# Recognition of a Paenibacillus Ankyrin Repeat Protein by a Minibinder

The target is an ankyrin repeat domain-containing protein from Paenibacillus.

Target sequence: MPRGPLNHELVREFIVAAHGDYDEVARLLKQEPALVHGVIDWGSGDWESALGAASHTGNFSIARLLLAHGARMDIFAAAMLGELNVVKAIVENHPETVYAKGPHGISLIRHAEAGGNSAIFVYEYLSSFLSKEVVGK

Starting binder: MKLEEAKKLLVKFYEKYGNAEVLKTMYERFKDDKKLLKKYFKGQAKRFAKGDKEAKKLFKEFFKALEKE

Co-folded model of the target and the binder:
Amino acid sequence: MPRGPLNHELVREFIVAAHGDYDEVARLLKQEPALVHGVIDWGSGDWESALGAASHTGNFSIARLLLAHGARMDIFAAAMLGELNVVKAIVENHPETVYAKGPHGISLIRHAEAGGNSAIFVYEYLSSFLSKEVVGK
Amino acid sequence: MKLEEAKKLLVKFYEKYGNAEVLKTMYERFKDDKKLLKKYFKGQAKRFAKGDKEAKKLFKEFFKALEKE
């Protein structure tokens, strides 16, 4: 039987938990697997998924858990996770993406920064592009 | 200690991780909903306070100040 739309307060709680509370994310996913695809509109065009929340906060374990449950990969998660080849493939084909902003207006390079040492090569790659673009005038 | 003061100390602690601006953004996003703010910062404490006495103290003071609000 198809299920109806999820309760919006439940989706909101799940996405807040994805900013750092692994045990709560895991518990809610077990209860309601469909939460993995949830997205909240915070207002003023600020949309956030659970994977987006885990990505800008540098939460590797939460991001990996969400991906294992079918969350859709994006460049912000790839940047935090240090997946240089994924980031390069997108930027080389869509150079404007270097300036992209994720949830809450958090820039792509800030996602790499949130990934720490694991994402250092992504951070360096993005830094080289940003330096070139700034100097271009 | 007032909540804004406790938040500023956590921001300064976060500067060593490069995440201070993200923390400030999330505080501003959730500050009008005490339940959500508490939930967010509990997740941060689980991430950063494990095995770090300075972090444990700073988060403890933050939650103490939040309860007074």

None of these binders has been made or tested; all structures and binding effects are predictions.

## Helices 2 and 3 against the target

There is reason to expect that L36Y+K39Y weakens binding relative to the starting binder, which remains the reference. On the binder's helix 3, Leu36 rests against target Arg12 and Val16, while Lys39 touches Val16 and forms a salt bridge with target Glu24. Two tyrosines add bulk and remove that charge, but the mutant cannot be placed reliably, so their contacts are unknown.

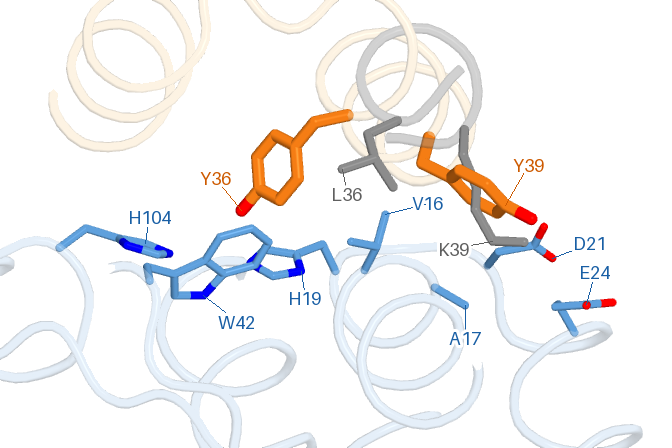
L36Y+K39Y near target Val16, Glu24 and Trp42, with old side chains gray, new ones orange and target residues blue. Each close-up shows one of several predicted models, with close polar atoms joined by dashes; a bond that most other predictions lack is treated as absent in the text.

Comparing N19L+Y40F with the reference gives the mutant a large predicted advantage, and it becomes the new reference. On helix 2, binder Asn19 only grazes target Ala114, whereas leucine settles against both Ala114 and Thr57. On helix 3, Phe40 keeps the tyrosine's contact with target His19. Both mutations remove polar groups, which may make burial easier, though their contributions cannot be separated.

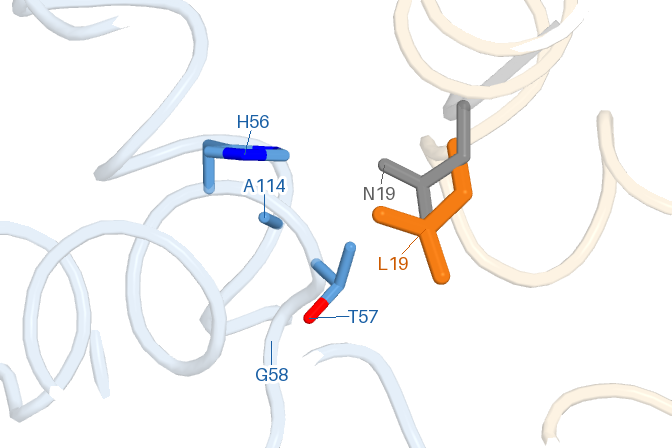
N19L beside target His56, Thr57 and Ala114.

Assessed for binding, F40N+R47Q is predicted to fall far below the reference. Asn40 replaces ring packing on target His19 with a hydrogen bond. Arg47, also on helix 3, hydrogen-bonds to the backbone of target Thr57 and Gly58 and lies against Asn59; glutamine only bonds to Asn59. The new hydrogen bonds seem poor substitutes for an aromatic surface and arginine's reach.

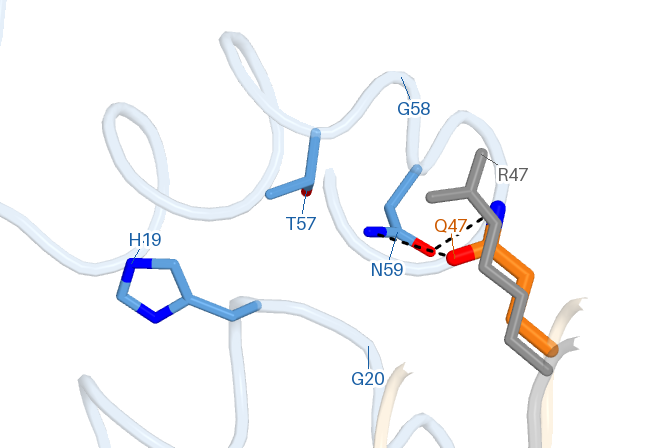
R47Q beside target Thr57, Gly58 and Asn59.

As for L36Y+K39F, the modelled binding is looser than that of the reference. Leu36 here touches target Arg12 and Trp42; tyrosine contacts Arg12 and Val16 and hydrogen-bonds to Glu9. Phe39 meets target Glu13 and Val16 just as the lysine does, but offers the glutamate no positive charge, which may contribute to the loss.

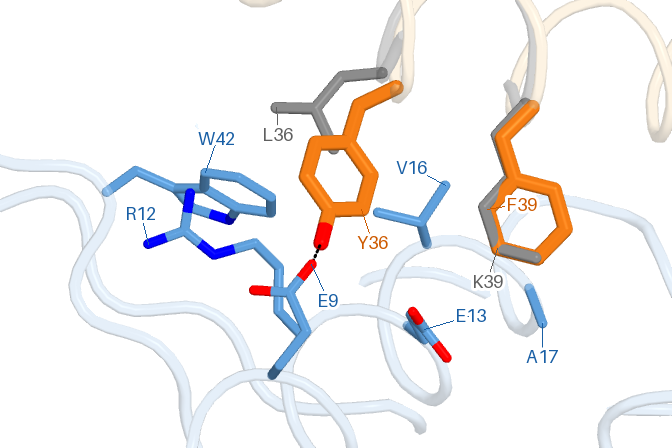
L36Y+K39F among target Glu9, Arg12, Glu13 and Val16.

In simulations, F40Q+R47L is predicted to bind far less favorably than the reference. The mutant yields no trustworthy pose. Still, glutamine lacks the ring that meets target His19, and a leucine side chain cannot supply arginine's hydrogen bonds to the backbone of target Thr57 and Gly58.

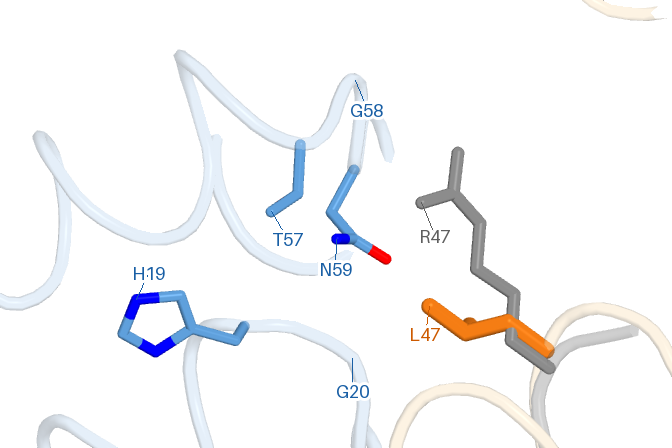
R47L near target Thr57, Gly58 and Asn59, with the mutant laid onto the reference pose.

L19T+L36Y can be expected to make binding weaker. Binder Thr19 keeps leucine's contact with target Ala114 but loses Thr57. Tyr36 retains target Trp42 and exchanges Arg12 for Val16. Elsewhere, binder Asp33 gains a salt bridge to Arg12, while binder Arg29 leaves Trp42. Every Tyr36 mutant so far has fallen short, suggesting a poor fit, though each carries another mutation.

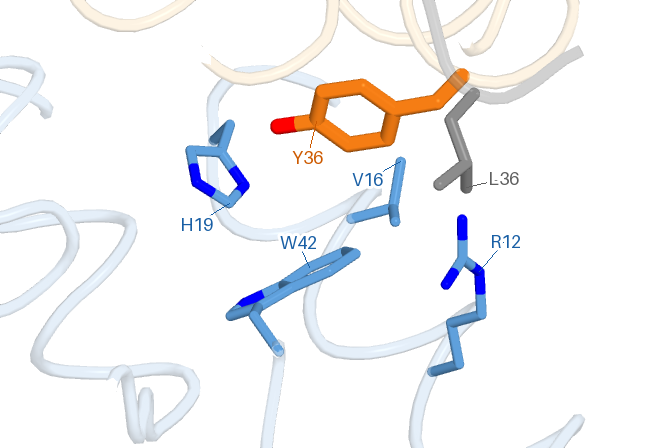
L36Y among target Arg12, Val16 and Trp42.

## Around the target's Trp42 and neighboring sites

Between F30L+K56Q and the reference, the predicted advantage goes to the mutant, which is carried forward. Phe30, on helix 2, touches target Trp42; leucine touches both Trp42 and Val16. Binder position 56, on helix 4, makes no lasting contact as either residue.

The smaller leucine may let the helices seat differently. Binder Met26 gains target Trp42, Leu36 gains Glu13 and Phe40 gains Val16, while binder Leu19, Glu21 and Thr25 lose target Ala114, Arg110 and Ile106, respectively.

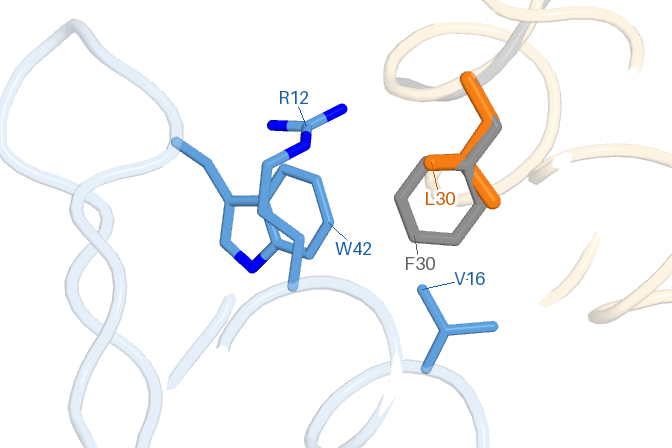
F30L near target Val16 and Trp42, with the previous binder laid onto the new pose.

When R29K+E69V is assessed, it is predicted to bind about as strongly as the reference, which stays in place. On helix 2, Lys29 preserves arginine's packing on target Trp42 and salt bridge with Asp46, and touches target His104 rather than packing against Asp46. The two cations appear interchangeable here. The binder's terminal residue 69 has no stable contact before or after.

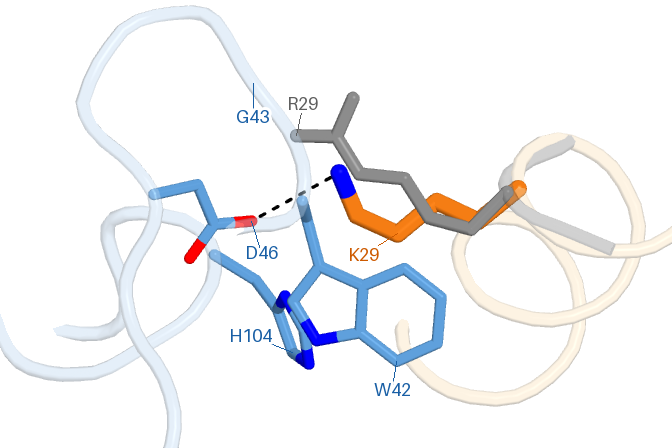
R29K among target Trp42, Asp46 and His104.

With L19Q+L36H, the binder is predicted to hold the target more loosely. Binder Gln19 keeps leucine's contact with target Thr57 and adds a hydrogen bond to the His56 backbone. His36 retains target Arg12 and Glu13 but loses Val16. Giving up nonpolar side chains may cost more than the hydrogen bond returns.

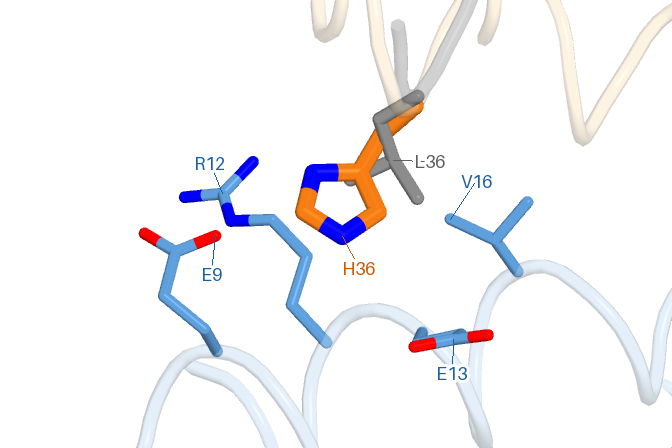
L36H beside target Arg12, Glu13 and Val16.

In simulations of the complex, the E21D+R29Y mutant is predicted to bind more favorably, and it takes over as the reference. On helix 2, binder Glu21 has no persistent partner, but the shorter aspartate forms a salt bridge with target Arg110. Tyr29 keeps arginine's contact with target Trp42 and replaces the salt bridge to Asp46 with a hydrogen bond. Tyrosine plausibly suits this site by offering a ring to the tryptophan and a hydroxyl to the carboxylate. Either mutation, or both, may account for the gain.

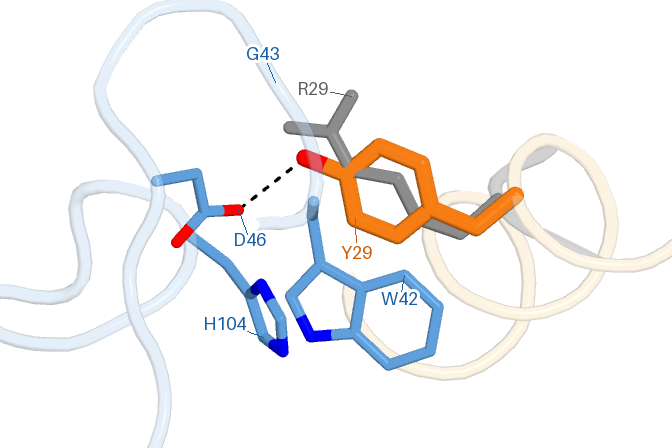
R29Y among target Trp42, Asp46 and His104.

There are grounds to expect weaker binding from L23V+Y29K. Lys29 trades tyrosine's hydrogen bond to target Asp46 for a salt bridge and touches Trp42 and His104, while binder Asp33 pairs with target Arg12. Position 23, on helix 2, stays clear of the target as leucine or valine. The lost ring is a plausible cause, although Val23 could affect the binder's own packing.

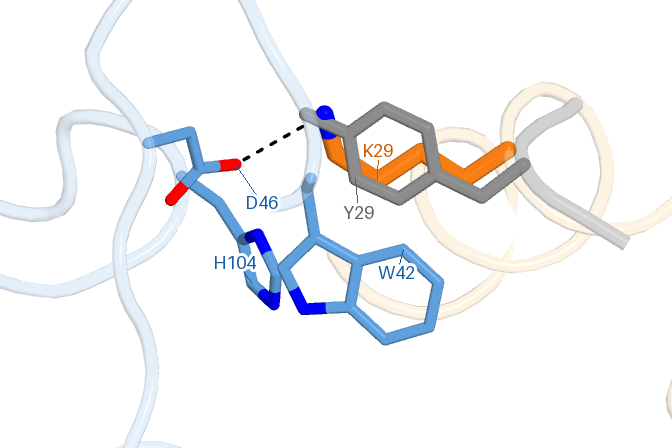
Y29K beside target Trp42, Asp46 and His104.

## The target's His19 and its surroundings

Setting M26I+R47H against the reference gives the reference a large predicted advantage. Met26, on helix 2, spans target His19 and Trp42, whereas the shorter, branched isoleucine touches only His104. Binder Val22 also shifts from target His56 to Ile106. His47 keeps arginine's hydrogen bond to the target's Thr57 backbone and adds one to Asn59. The contacts thus point toward lost packing on helix 2, without excluding a cost from replacing arginine.

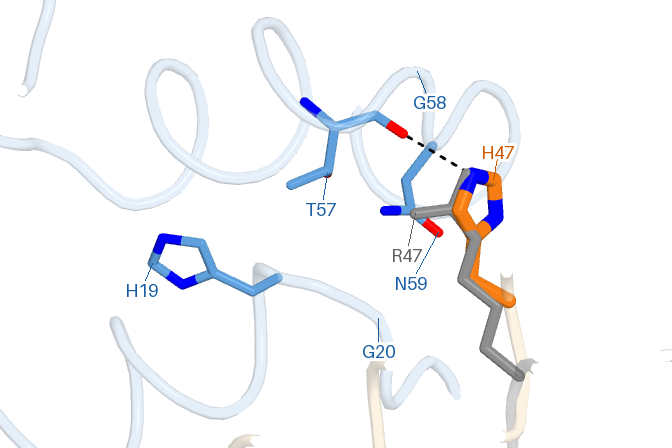
R47H near target Thr57, Gly58 and Asn59.

On assessment, L19F+F40M has lower predicted affinity than the reference. Binder Leu19 now only brushes target His56 and Thr57, while phenylalanine lies against Thr57 and Ala114. Met40, however, keeps only target Val16 and loses His19. The missing ring at position 40 may outweigh the added packing.

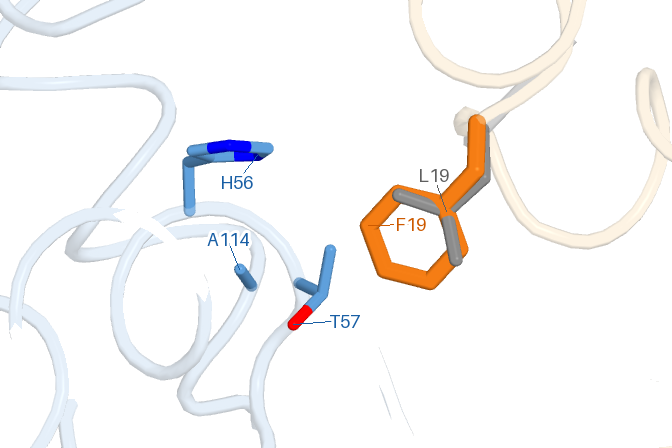
L19F beside target His56, Thr57 and Ala114.

In the case of G43Y+Q44L, computed binding is far looser. On helix 3, Gly43 lightly meets target Gly20 and Asp21; tyrosine presses against both, as well as Val16 and His19. Leu44 loses glutamine's hydrogen bond to the target's His19 backbone and finds no replacement. Binder Gly18, Leu30 and Lys46 lose contacts too, suggesting that the bulky ring may displace the binder.

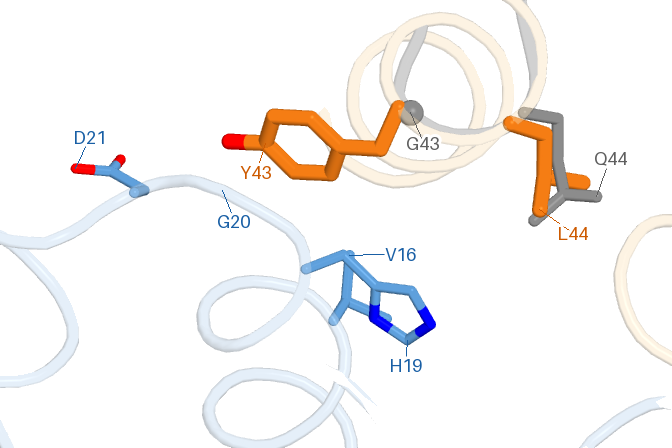
G43Y+Q44L near target His19, Gly20 and Asp21, with the previous binder laid onto the new pose.

## The loop before helix 3 and flanking contacts

In the modelled complex, D33T+L36V is predicted to bind less favorably than the reference. Binder Asp33, in the loop, lies near the like charge of target Glu9; threonine removes that pairing and just grazes Arg12. Val36 keeps target Val16 but loses leucine's contacts with Arg12 and Glu13. Any electrostatic relief seems too small to offset the shorter side chain.

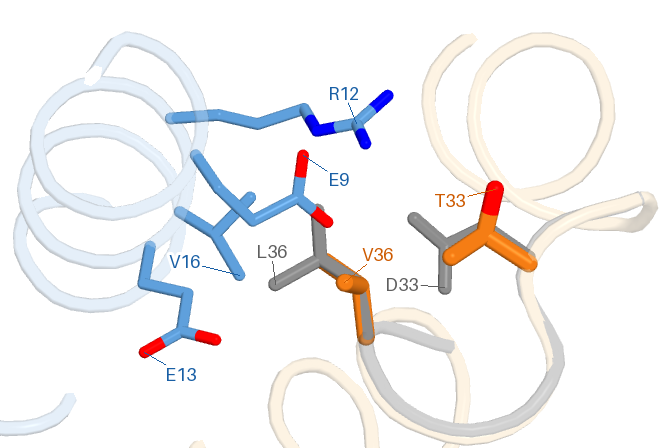
D33T+L36V near target Glu9, Arg12, Glu13 and Val16.

Y29K+D33N is expected to weaken binding. Asn33 removes the charge beside target Glu9 and makes only a glancing contact there. Lys29 again replaces tyrosine's hydrogen bond to target Asp46 with a salt bridge and touches Trp42 and His104. Among other shifts, binder Lys39 loses its salt bridge to target Glu13. A repeated loss with a different partner mutation strengthens the case for Tyr29.

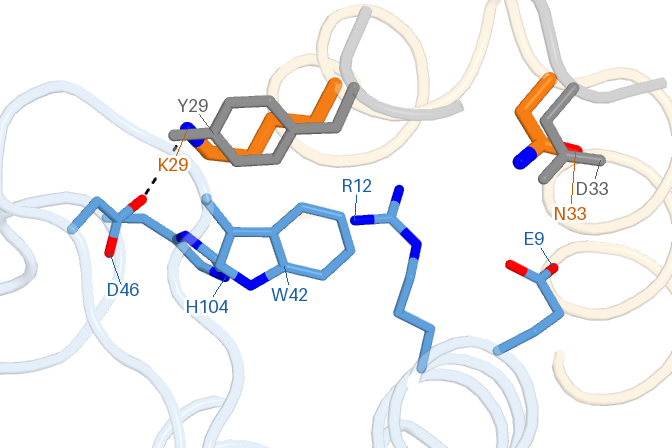
Y29K+D33N with target Glu9, Trp42, Asp46 and His104.

Comparing D21N+F40W with the reference, the predicted advantage lies heavily with the reference. Binder Asn21 loses aspartate's salt bridge to target Arg110 and makes no lasting contact. Trp40 touches target Val16 and His19, as phenylalanine does. The lost charge pair is the visible change, but the larger ring may also fit poorly.

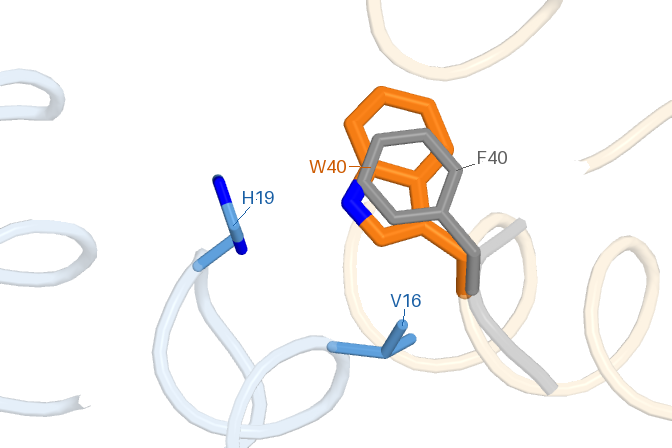
F40W against target Val16 and His19.

## The complete interface

The best design carries N19L+E21D+R29Y+F30L+Y40F+K56Q. It is predicted to bind far better than the starting binder, with a confidently modelled interface.

Final binder: MKLEEAKKLLVKFYEKYGLADVLKTMYEYLKDDKKLLKKFFKGQAKRFAKGDKEAQKLFKEFFKALEKE

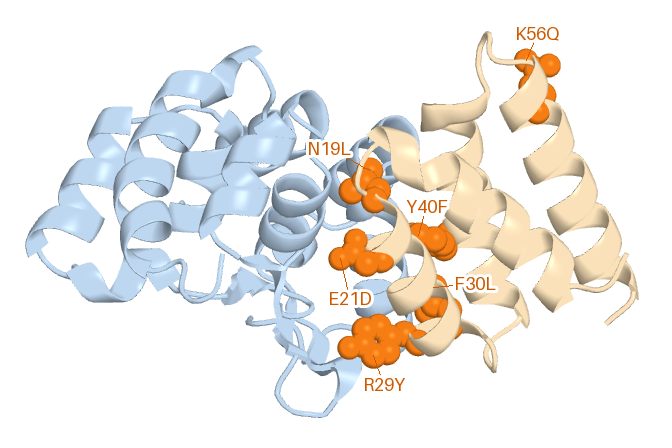
The final complex, with the target pale blue, the binder pale orange and the side chains that differ from the start as orange spheres.

Because the mutations come in pairs, individual preferences remain inferences. The predictions favor a nonpolar center on the binder: flexible Met26, Leu30, Leu36 and the ring of Phe40, together covering target Val16, His19 and Trp42. Beside them, binder Tyr29 serves both target Trp42 and Asp46, and binder Val22 rests on target His56. Leucine is the favored residue at binder position 19, although its final contacts are slight.

Around this center, the predictions favor matched charges: binder Asp21 with target Arg110, binder Lys39 with target Glu13, and binder Lys46 with target Asp21. They also favor retaining the hydrogen bonds from binder Gln44 and Arg47 to the target's backbone at His19 and Thr57.

The models argue against replacing Phe40 or Arg47, placing rings or a shorter side chain at position 36, putting bulk at Gly43, and neutralizing the binder's Asp21. An added hydrogen bond or salt bridge is not favored when it comes at the expense of nonpolar packing.